Researcher: A histidine in a surface loop stands out at this site, with the antibody's light chain lying against it. The target is a carbonic anhydrase from Gammaproteobacteria, and the binder is an Fv.

The target sequence is: MYWGDLSSEYALCSSGVNQSPVNIVTDNVIEADLPPLVLNPHISEIDMVNNGHTIQANIKGNNTFTNDAGSFNLLQFHFHAPSEHTIDSKSFPLEVHFVHADQDARLAVIGVMFEVGKSNPELAQMWKDMPEANQSKKMLINALTKVKLLPEKKSYYRLNGSLTTPPCTEGVRWFILKDTIEASQEQIDKFHNVIGTDTNRPTQPINARVILQ

The starting design is: VH: DVQLQESGPSLVKPSQTLSLTCSVTGDVYPYEPWSWIRKFPGNRLEYMGYVWIIGYTLYNPSLKSRISITRDTSKNQYYLDLNSVTTEDTATYYCANEQFDYWGQGTLVTVSA VL: DIVLTQSPATLSVTPGNSVSLSCRASQSVGNLLHWYQQKSHESPRLLIKAVSTRDSGIPSRFSGSGSGTDFTLSINSVETEDFGMYFCQQTFFGLSTFGGGTKLEIK

Modelled complex:
């Protein structure tokens, strides 16, 4: 879907040159000595919302990650099926985005791909009674480093991009984790059935951007 | 539960800026978007736009040159500024949460000389 | 932008009779179509969310149906407190929009 063609207020969706998602061509990724992601998560109250486009967990609490780019507080995380990013043109069945902001409201997003495999215990808990469209429910979630929503290794592809939904605002720092995590086909199907449609934006041209690893 | 209340002037002269405040109390998640909606005398509702976090807004294209929606997170206050008003901007102005299940009581703003 | 067209603009009904209000979208909005009631001097009140789900506290005489582009709000056995304005709203794509409204009035 090319949202920039649908409304003038979404002009960046069609005219932006640093848009997300992208296809990561691993042969073109540049080796760098990237600093580790240092996560400081806590048990948190979430408001899990079905906004009609995804299941989104709004976070109440102080969950940060730090990197040489600064310190970022977790605002929310949400899911896309199929994945938005691709790696060597491979689409994944599910992708989660952990959306963060720093004190200046600059965005950083950690993305994690899922493969079909064993049932994911955190998704089993979270999606047991998935809210219907325009409904929400509150629950507690354990610290993100203690649940199967992040891989154990935090190595990543690093690029600059955009929000993947309108207004497609650029200036977003993306950290796409290299390792995948698993969810069962049943869990992926449940998410897709609750939303009723694919939730991914097509990949966008890389243009002059560099992807680091 | 969440409670919303609009405040600001009830009378504004043409060509001036209309400025309203939405004050929010209760069980607030600090990163939810908040919307402004207005109802014209003919009972037509117009969605004006929202603010998510500072600098992340979406505005109705019909208003985009005149509207600014901002927030003060420390006060849980959300602000509407509408520039260069005309009598056509006479309306009752509401703020609402993301799910539109909580609305303020509305504040009538009359634009007249 | 998605345009929502409500019809009729005004609907006169004797209490006790049943009515249907129409909302037509200029393009598919999936199931993200909602209905509001607004009485004089009150804020809009959410009635039906996501086509057919009544909000908490809404009487069972209100029901919603439809899909894609064509949606209906039904009120079985209209009561005197039901008179007022009814609006549909889409939250499917981009900027949310409201329909022009249907005024339900006593015949």
């Amino acid at each position: 879907m090319y949202w920039g063609d649908l409304s003038s207020e979404y002009a960046l969706c069609s005219s932006g040159v640093n848009q997300s998602p992208v296809n990561i061509v691993t042969d073109n990724v540049i080796e760098a000595d990237l600093p580790p992601l240092v996560l400081n998560p806590h048990i948190s109250e979430i408001d899990m919302v079905n906004n009609g486009h995804t299941i989104q967990a709004n976070i109440k609490g102080n969950n940060t990650f730090t990197n040489d780019a600064g310190s970022f507080n977790l605002l929310q995380f949400h899911f896309h099926a199929p994945s938005e990013h691709t790696i060597d043109s491979k689409s994944f069945p599910l992708e989660v985005h952990f959306v963060h902001a720093d004190q200046d409201a600059r965005l950083a997003v950690i993305g994690v791909m899922f493969e079909v495999g064993k049932s994911n215990p955190e998704l089993a808990q979270m999606w047991k009674d998935m809210p219907e469209a325009n409904q929400s429910k509150k629950m507690l979630i354990n610290a993100l480093t203690k649940v199967k929503l992040l891989p154990e290794k935090k190595s990543y592809y690093r690029l600059n991009g955009s929000l993947t939904t309108p207004p497609c605002t650029e200036g977003v720092r993306w950290f796409i984790l290299k390792d995948t995590i698993e969810a069962s086909q049943e869990q992926i199907d449940k998410f897709h059935n609750v939303i009723g449609t694919d939730t991914n934006r097509p990949t966008q041209p890389i243009n002059a951007r560099v992807i680091l690893q | 539960d969440v409670q919303l209340q609009e405040s600001g002037p009830s009378l504004v002269k043409p060509s001036q800026t209309l400025s309203l405040t939405c004050s929010v109390t209760g069980d607030v998640y600090p990163y939810e978007p908040w919307s402004w909606i207005r109802k014209f005398p003919g009972n037509r509702l117009e969605y004006m736009g929202y603010v998510w976090i500072i600098g992340y807004t979406l505005y109705n294209p019909s208003l985009k040159s005149r509207i600014s929606i901002t927030r003060d997170t420390s006060k849980n206050q959300y602000y509407l500024d509408l520039n260069s008003v005309t009598t056509e901007d006479t309306a009752t102005y509401y703020c609402a949460n993301e799910q539109f299940d909580y609305w303020g009581q509305g504040t009538l703003v009359t634009v007249s000389a | 932008d998605i345009v929502l067209t409500q019809s009729p603009a005004t609907l006169s009904v004797t209490p006790g009779n049943s009515v249907s209000l129409s909302c037509r979208a200029s393009q598919s909005v999936g199931n993200l179509l909602h209905w509001y009631q607004q009485k004089s001097h009150e804020s809009p009140r959410l009635l039906i969310k996501a086509v057919s789900t009544r909000d908490s506290g809404i009487p069972s005489r209100f029901s919603g149906s439809g899909s894609g582009t064509d949606f209906t709000l039904s009120i079985n056995s209209v009561e005197t407190e039901d008179f007022g304005m009814y609006f549909c709203q889409q939250t499917f794509f981009g900027l949310s929009t409201f329909g022009g409204g249907t005024k339900l009035e006593i015949k």

Modeller: That is His53. Every structure and binding effect here is a computed prediction, with no assay behind it. H: and L: mark the heavy and light chains, numbered sequentially along each, and residues without a prefix belong to the target.

Researcher: L:Gly30, in CDR-L1, has no steady contact with the target. What is the expected affinity change for the L:G30R variant?

Modeller: A large predicted increase, so the change is kept. The arginine hydrogen-bonds to the backbone of Gly52 and Ile195, while H:Pro61 loses contact with Glu9. A long side chain tipped with hydrogen-bond donors probably reaches carbonyl oxygens that glycine cannot.

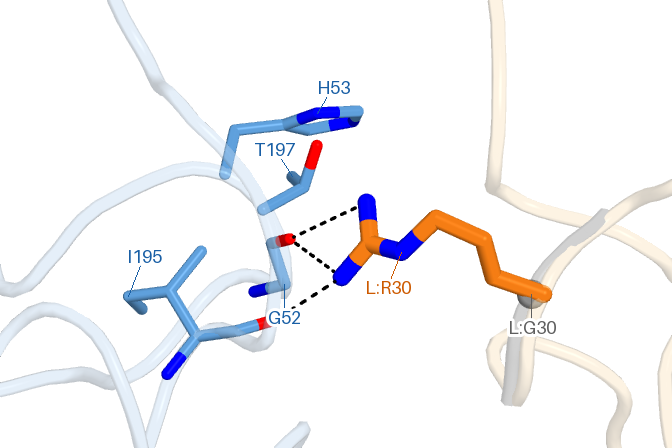
L:G30R near Gly52, His53, Ile195 and Thr197, with the old side chain gray, the new one orange and target residues blue. Only one of the repeated predictions is pictured each time, with dashes for its possible hydrogen bonds; the discussion ignores those that don't recur across predictions.

Researcher: H:Tyr50, in CDR-H2, only grazes Pro166 and Pro167. What's the verdict on H:Y50I?

Modeller: Strongly unfavourable in the prediction, and we keep the tyrosine. The variant cannot be placed on the target with confidence, so its contacts are unknown. The ring may support neighbouring loops, but that is a guess.

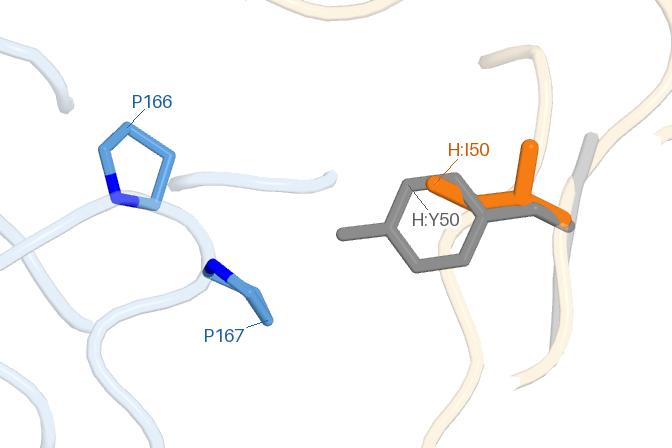
H:Y50I overlaid on the earlier design's pose, with Pro166 and Pro167.

Researcher: In CDR-L3, the backbone of L:Phe92 hydrogen-bonds to His53, and L:Gly94 brushes Tyr10. How do L:F92D and L:G94F together change affinity?

Modeller: They are predicted to raise it, and both carry forward. L:Asp92 keeps the backbone bond, and L:Phe94 packs against His53, Thr165 and Pro166, although L:Phe93 leaves Trp3. A ring filling space beside the histidine is a plausible reason, but neither change is tested alone.

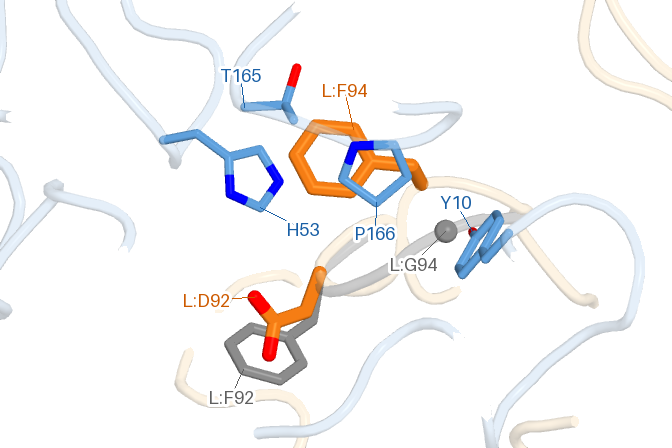
L:G94F and L:F92D with Tyr10, His53, Thr165 and Pro166.

Researcher: H:Gln99, in CDR-H3, lightly touches Val49, Asn50, Asn134 and Gln135, and L:Phe94 has the contacts you just described. What affinity change is expected from H:Q99E with L:F94I?

Modeller: A large predicted decrease, so both are dropped. The glutamate only skims Val49 and Asn134. The isoleucine lies against Tyr10 and Pro166, giving up His53 and Thr165. Losing the flat ring could be costly, as could putting a charge beside a valine.

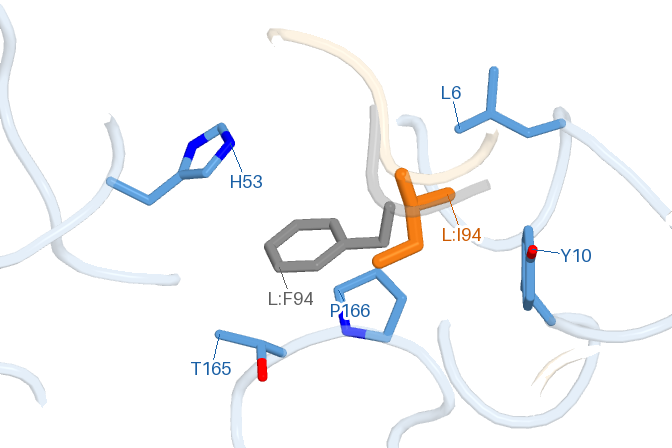
L:F94I with Leu6, Tyr10, His53, Thr165 and Pro166.

Researcher: H:Ile53, in CDR-H2, rests on Leu75 and Ala105, and H:Gln99 again has its light contacts. What's the verdict on H:I53L with H:Q99L?

Modeller: Favourable: modelled binding improves, and this becomes the best design so far. H:Leu53 retains Leu75 only, while H:Leu99 packs against Val49 and Asn134. H:Trp52 moves from Leu75 to Leu163, and H:Tyr29 loses Glu45. A nonpolar side chain may suit Val49 better than an amide, though the credit belongs to the pair.

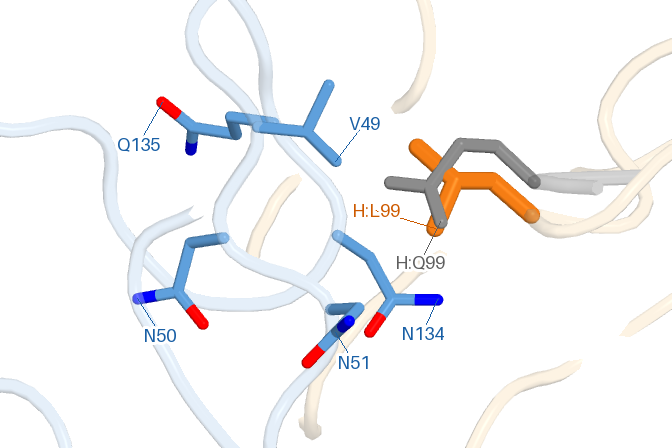
H:Q99L with Val49, Asn50, Asn51, Asn134 and Gln135.

Researcher: H:Leu53 now sits on Leu75, and L:Asn31, in CDR-L1, just reaches Ala133. How does H:L53Y with L:N31L change affinity?

Modeller: It is predicted to lower it, so neither stays. Neither new residue holds a steady target contact. The bulkier tyrosine perhaps fits poorly where leucine meets leucine, but the light-chain change may also contribute.

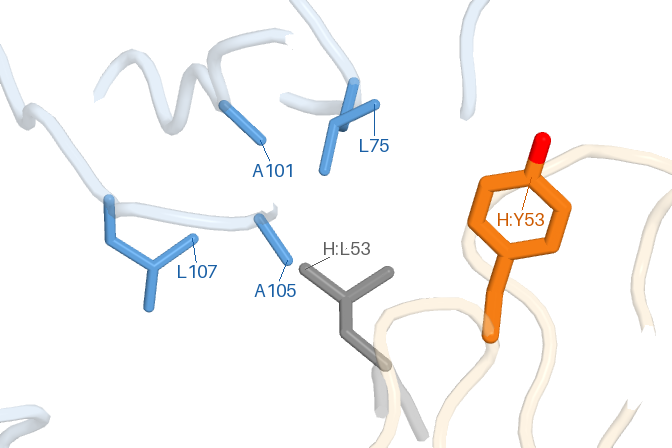
H:L53Y with Leu75, Ala101, Ala105 and Leu107.

Researcher: L:His34, in CDR-L1, lies against Asn134, while L:Leu95, in CDR-L3, has no stable contact. What is the expected affinity change for L:H34Y with L:L95V?

Modeller: A predicted decrease, and the pair is set aside. The tyrosine still meets Asn134, and the valine packs against Tyr10 and bonds to it through its backbone. Elsewhere, H:Leu99 gains a backbone bond to Asn134, L:Asp92 loses its bond to His53, and H:Trp52 swaps Leu163 for Leu75. Those losses may outweigh the gains, but the contacts do not settle it.

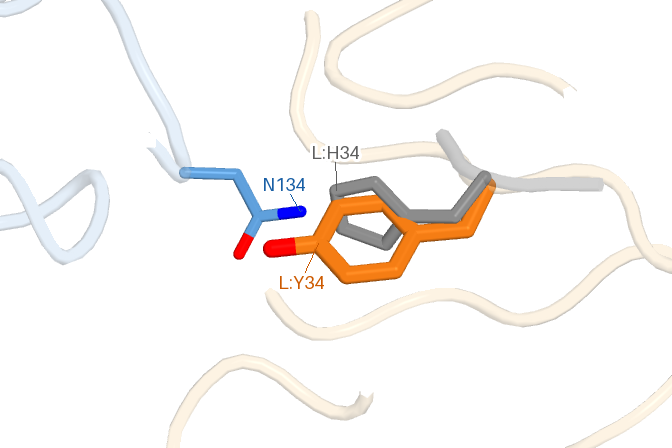
L:H34Y with Asn134.

Researcher: H:Thr57, in CDR-H2, makes glancing contact with Pro167. What's the verdict on H:T57N?

Modeller: Neutral. Predicted binding is about the same, and threonine stays. Asparagine touches Pro167 just as faintly, so there seems little to gain or lose.

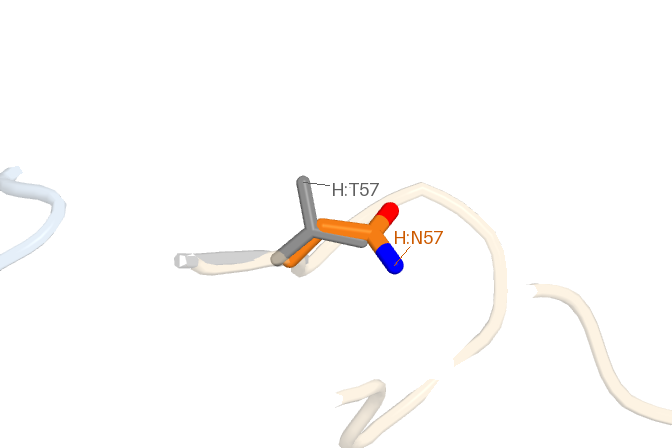
H:T57N, with no target residue close enough to draw.

Researcher: L:Arg30 bonds to the Gly52 and Ile195 backbone and leans on Thr197, while L:Phe93, in CDR-L3, now has no steady contact. How does L:R30W with L:F93L change affinity?

Modeller: The prediction lowers it sharply, so both are discarded. Tryptophan rests on Gly196 and Thr197 without the arginine's hydrogen bonds. The leucine meets Leu6 and Tyr10, and H:Lys64 gains a salt bridge to Glu9. I infer that these additions cannot replace the bonds, though the leucine's own effect is unknown.

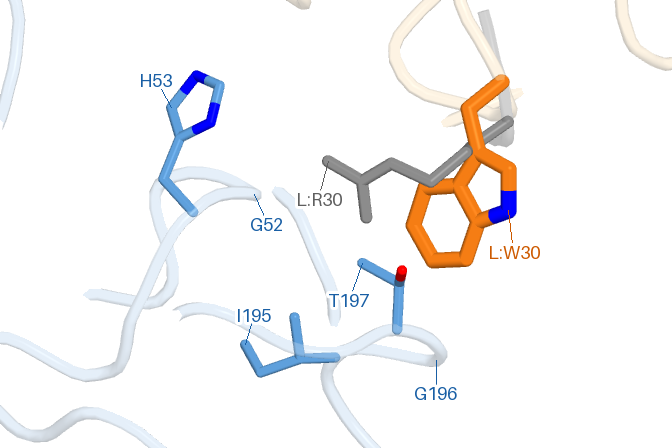
L:R30W with Gly52, His53, Ile195, Gly196 and Thr197.

Researcher: H:Thr57 grazes Pro167, and L:Phe94 covers His53, Thr165 and Pro166. What affinity change is expected for H:T57N with L:F94W?

Modeller: None to speak of in the model, so the best design so far stands. The asparagine brushes Glu9 and Pro167. Tryptophan keeps the phenylalanine's partners and adds Trp3 and a backbone bond to Tyr10, while H:Trp52 and H:Tyr56 lose Leu163. Since H:T57N is neutral alone, either aromatic ring seems to serve.

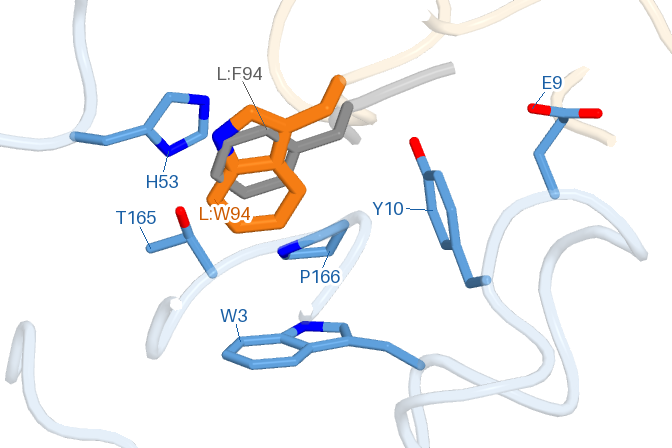
L:F94W with Trp3, Glu9, Tyr10, His53, Thr165 and Pro166.

Researcher: Starting again from H:Thr57 and its faint contact with Pro167, what's the verdict on H:T57S?

Modeller: Neutral, with computed binding essentially unchanged, so it is not adopted. Serine also skims Pro167, and L:Leu95 picks up Tyr10. The threonine's methyl group appears dispensable.

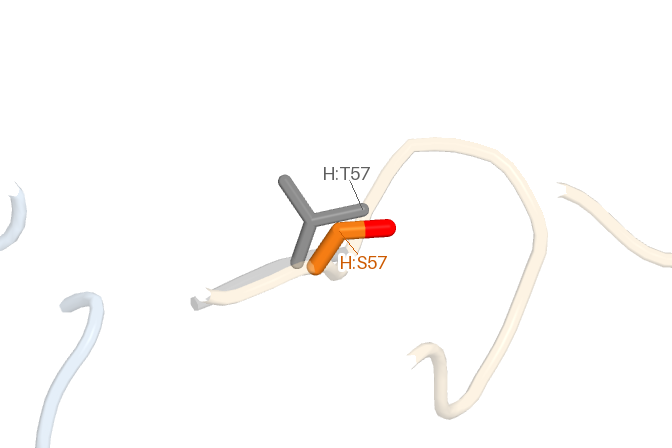
H:T57S, with no target residue near enough to show.

Researcher: H:Tyr31, in CDR-H1, packs against Leu75, and L:Phe94 against His53, Thr165 and Pro166. How does H:Y31L with L:F94M change affinity?

Modeller: It is predicted to fall steeply, and both rings stay. The leucine still meets Leu75. Methionine packs against Tyr10 and Pro166, with a backbone bond to Tyr10, but misses His53 and Thr165, as isoleucine does. That repeated pattern suggests this spot wants an aromatic ring, although both variants carry a second change.

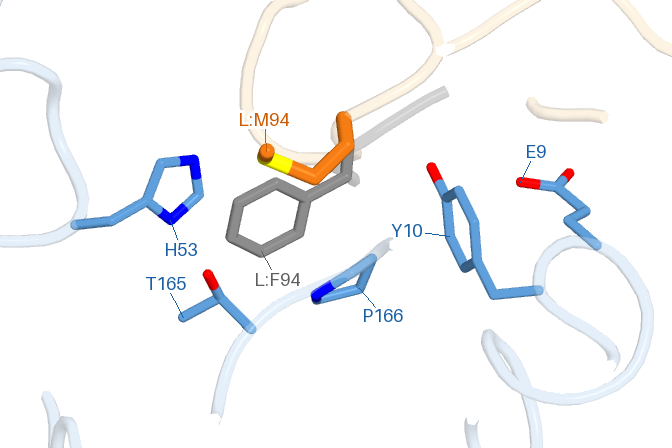
L:F94M with Glu9, Tyr10, His53, Thr165 and Pro166.

Researcher: What is the expected affinity change for H:T57Y, which puts a large ring where threonine grazes Pro167?

Modeller: No appreciable change is predicted, and threonine remains. Even tyrosine hardly touches Pro167, while L:Leu95 again gains Tyr10. This side chain probably lies outside the working interface.

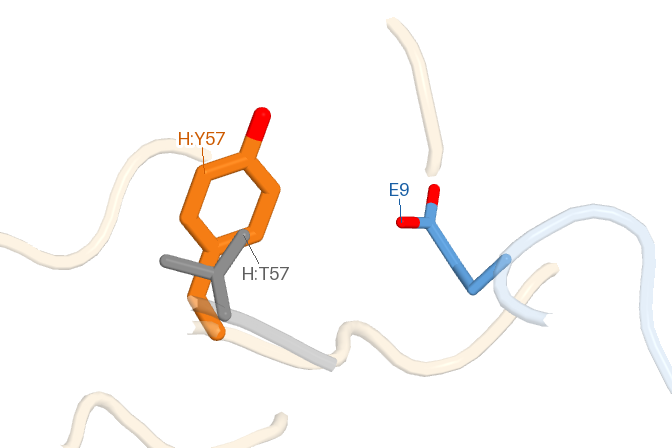
H:T57Y with Glu9.

Researcher: H:Tyr29, in CDR-H1, rests on Asn58 and hydrogen-bonds to the Leu75 backbone. L:Arg30 holds Gly52, Ile195 and Thr197. What's the verdict on H:Y29T with L:R30D?

Modeller: Very unfavourable, with much weaker predicted binding, so neither is kept. Threonine packs against Asp47, Asn58 and Lys60 without the Leu75 bond. Aspartate only brushes Thr197. Being short and negative, it cannot donate hydrogen bonds to carbonyls, which likely explains some of the loss.

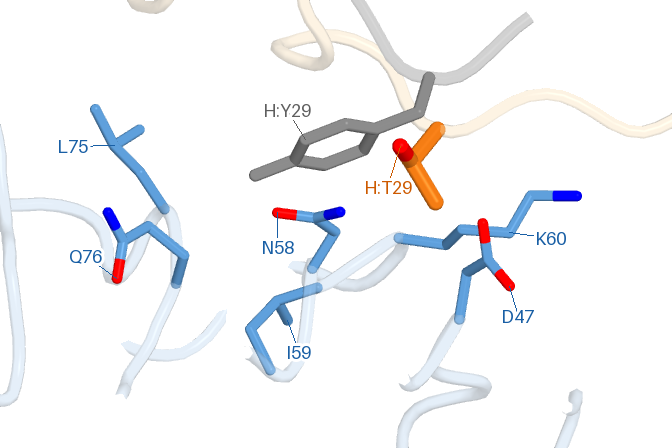
H:Y29T with Asp47, Asn58, Ile59, Lys60, Leu75 and Gln76.

Researcher: H:Tyr29 again has Asn58 and its Leu75 bond, and L:Phe93 has no steady partner. How does H:Y29F with L:F93D change affinity?

Modeller: The prediction leaves it about level, so the pair is not carried forward. Phenylalanine lacks the bond but lies across Glu45 to Asp47, Asn58 to Lys60, and Lys138. The aspartate touches and hydrogen-bonds to Tyr10, while H:Trp52 and H:Tyr56 lose Leu163. The tyrosine's hydroxyl may be expendable, or gains and losses may cancel.

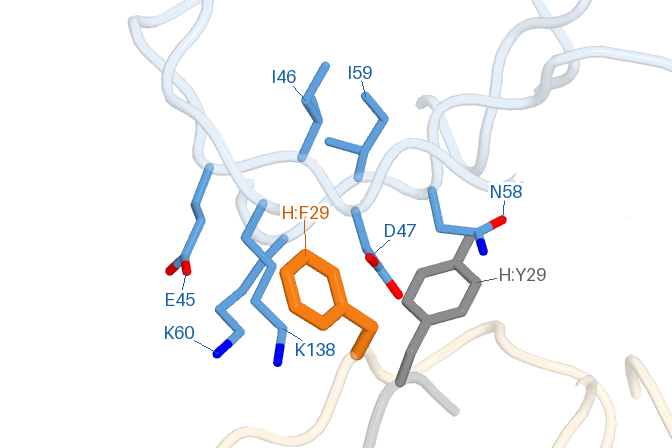
H:Y29F with Glu45, Ile46, Asp47, Asn58, Ile59, Lys60 and Lys138.

Researcher: H:Tyr56, in CDR-H2, packs against Leu107, Leu163 and Thr169, and L:Arg30 has its backbone bonds and Thr197. What affinity change is expected for H:Y56H with L:R30M?

Modeller: A predicted decrease, so both are dropped. Histidine keeps Leu107 and bonds to the Ala105 backbone, but loses Leu163 and Thr169. Methionine keeps only Thr197, and L:Thr91 loses its backbone bond to His53. The arginine's missing bonds and a smaller ring against the leucines could both matter.

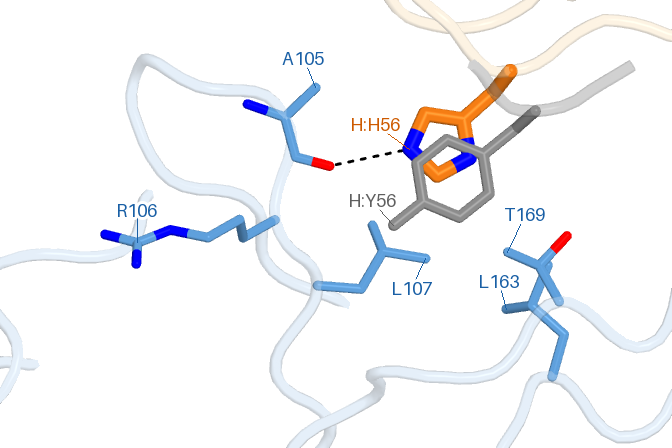
H:Y56H with Ala105, Arg106, Leu107, Leu163 and Thr169.

Researcher: Which design comes out best overall?

Modeller: The one combining L:G30R, L:F92D, L:G94F, H:I53L and H:Q99L. It is predicted to bind far better than the start, with a confidently modelled interface.

Its sequence is: VH: DVQLQESGPSLVKPSQTLSLTCSVTGDVYPYEPWSWIRKFPGNRLEYMGYVWLIGYTLYNPSLKSRISITRDTSKNQYYLDLNSVTTEDTATYYCANELFDYWGQGTLVTVSA VL: DIVLTQSPATLSVTPGNSVSLSCRASQSVRNLLHWYQQKSHESPRLLIKAVSTRDSGIPSRFSGSGSGTDFTLSINSVETEDFGMYFCQQTDFFLSTFGGGTKLEIK

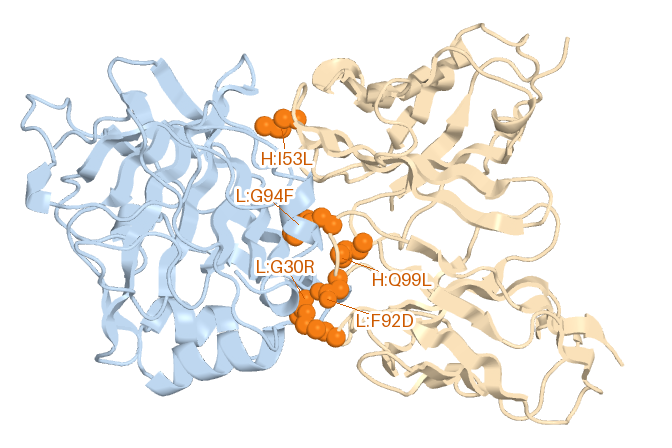
The whole final complex, with the target pale blue, the binder pale orange and side chains that differ from the start as orange spheres.

Researcher: What does this target want from a binder?

Modeller: The predictions most clearly favour a long hydrogen-bond donor, arginine, at L:30, reaching the Gly52 and Ile195 backbone. It gives a large predicted gain alone, and every variant replacing it fares worse. They also favour an aromatic ring at L:94 against His53, Thr165 and Pro166, with the backbone of L:91 and L:92 bonding to His53.

On the heavy chain, they favour leucine at H:99 by Val49 and at H:53 by Leu75, and keeping rings at H:29, H:31 and H:56, though all that evidence comes from paired changes. H:57 tolerates every replacement tried. The predictions argue against isoleucine in place of H:Tyr50, aliphatic side chains at L:94, and trading the arginine's hydrogen bonds for packing.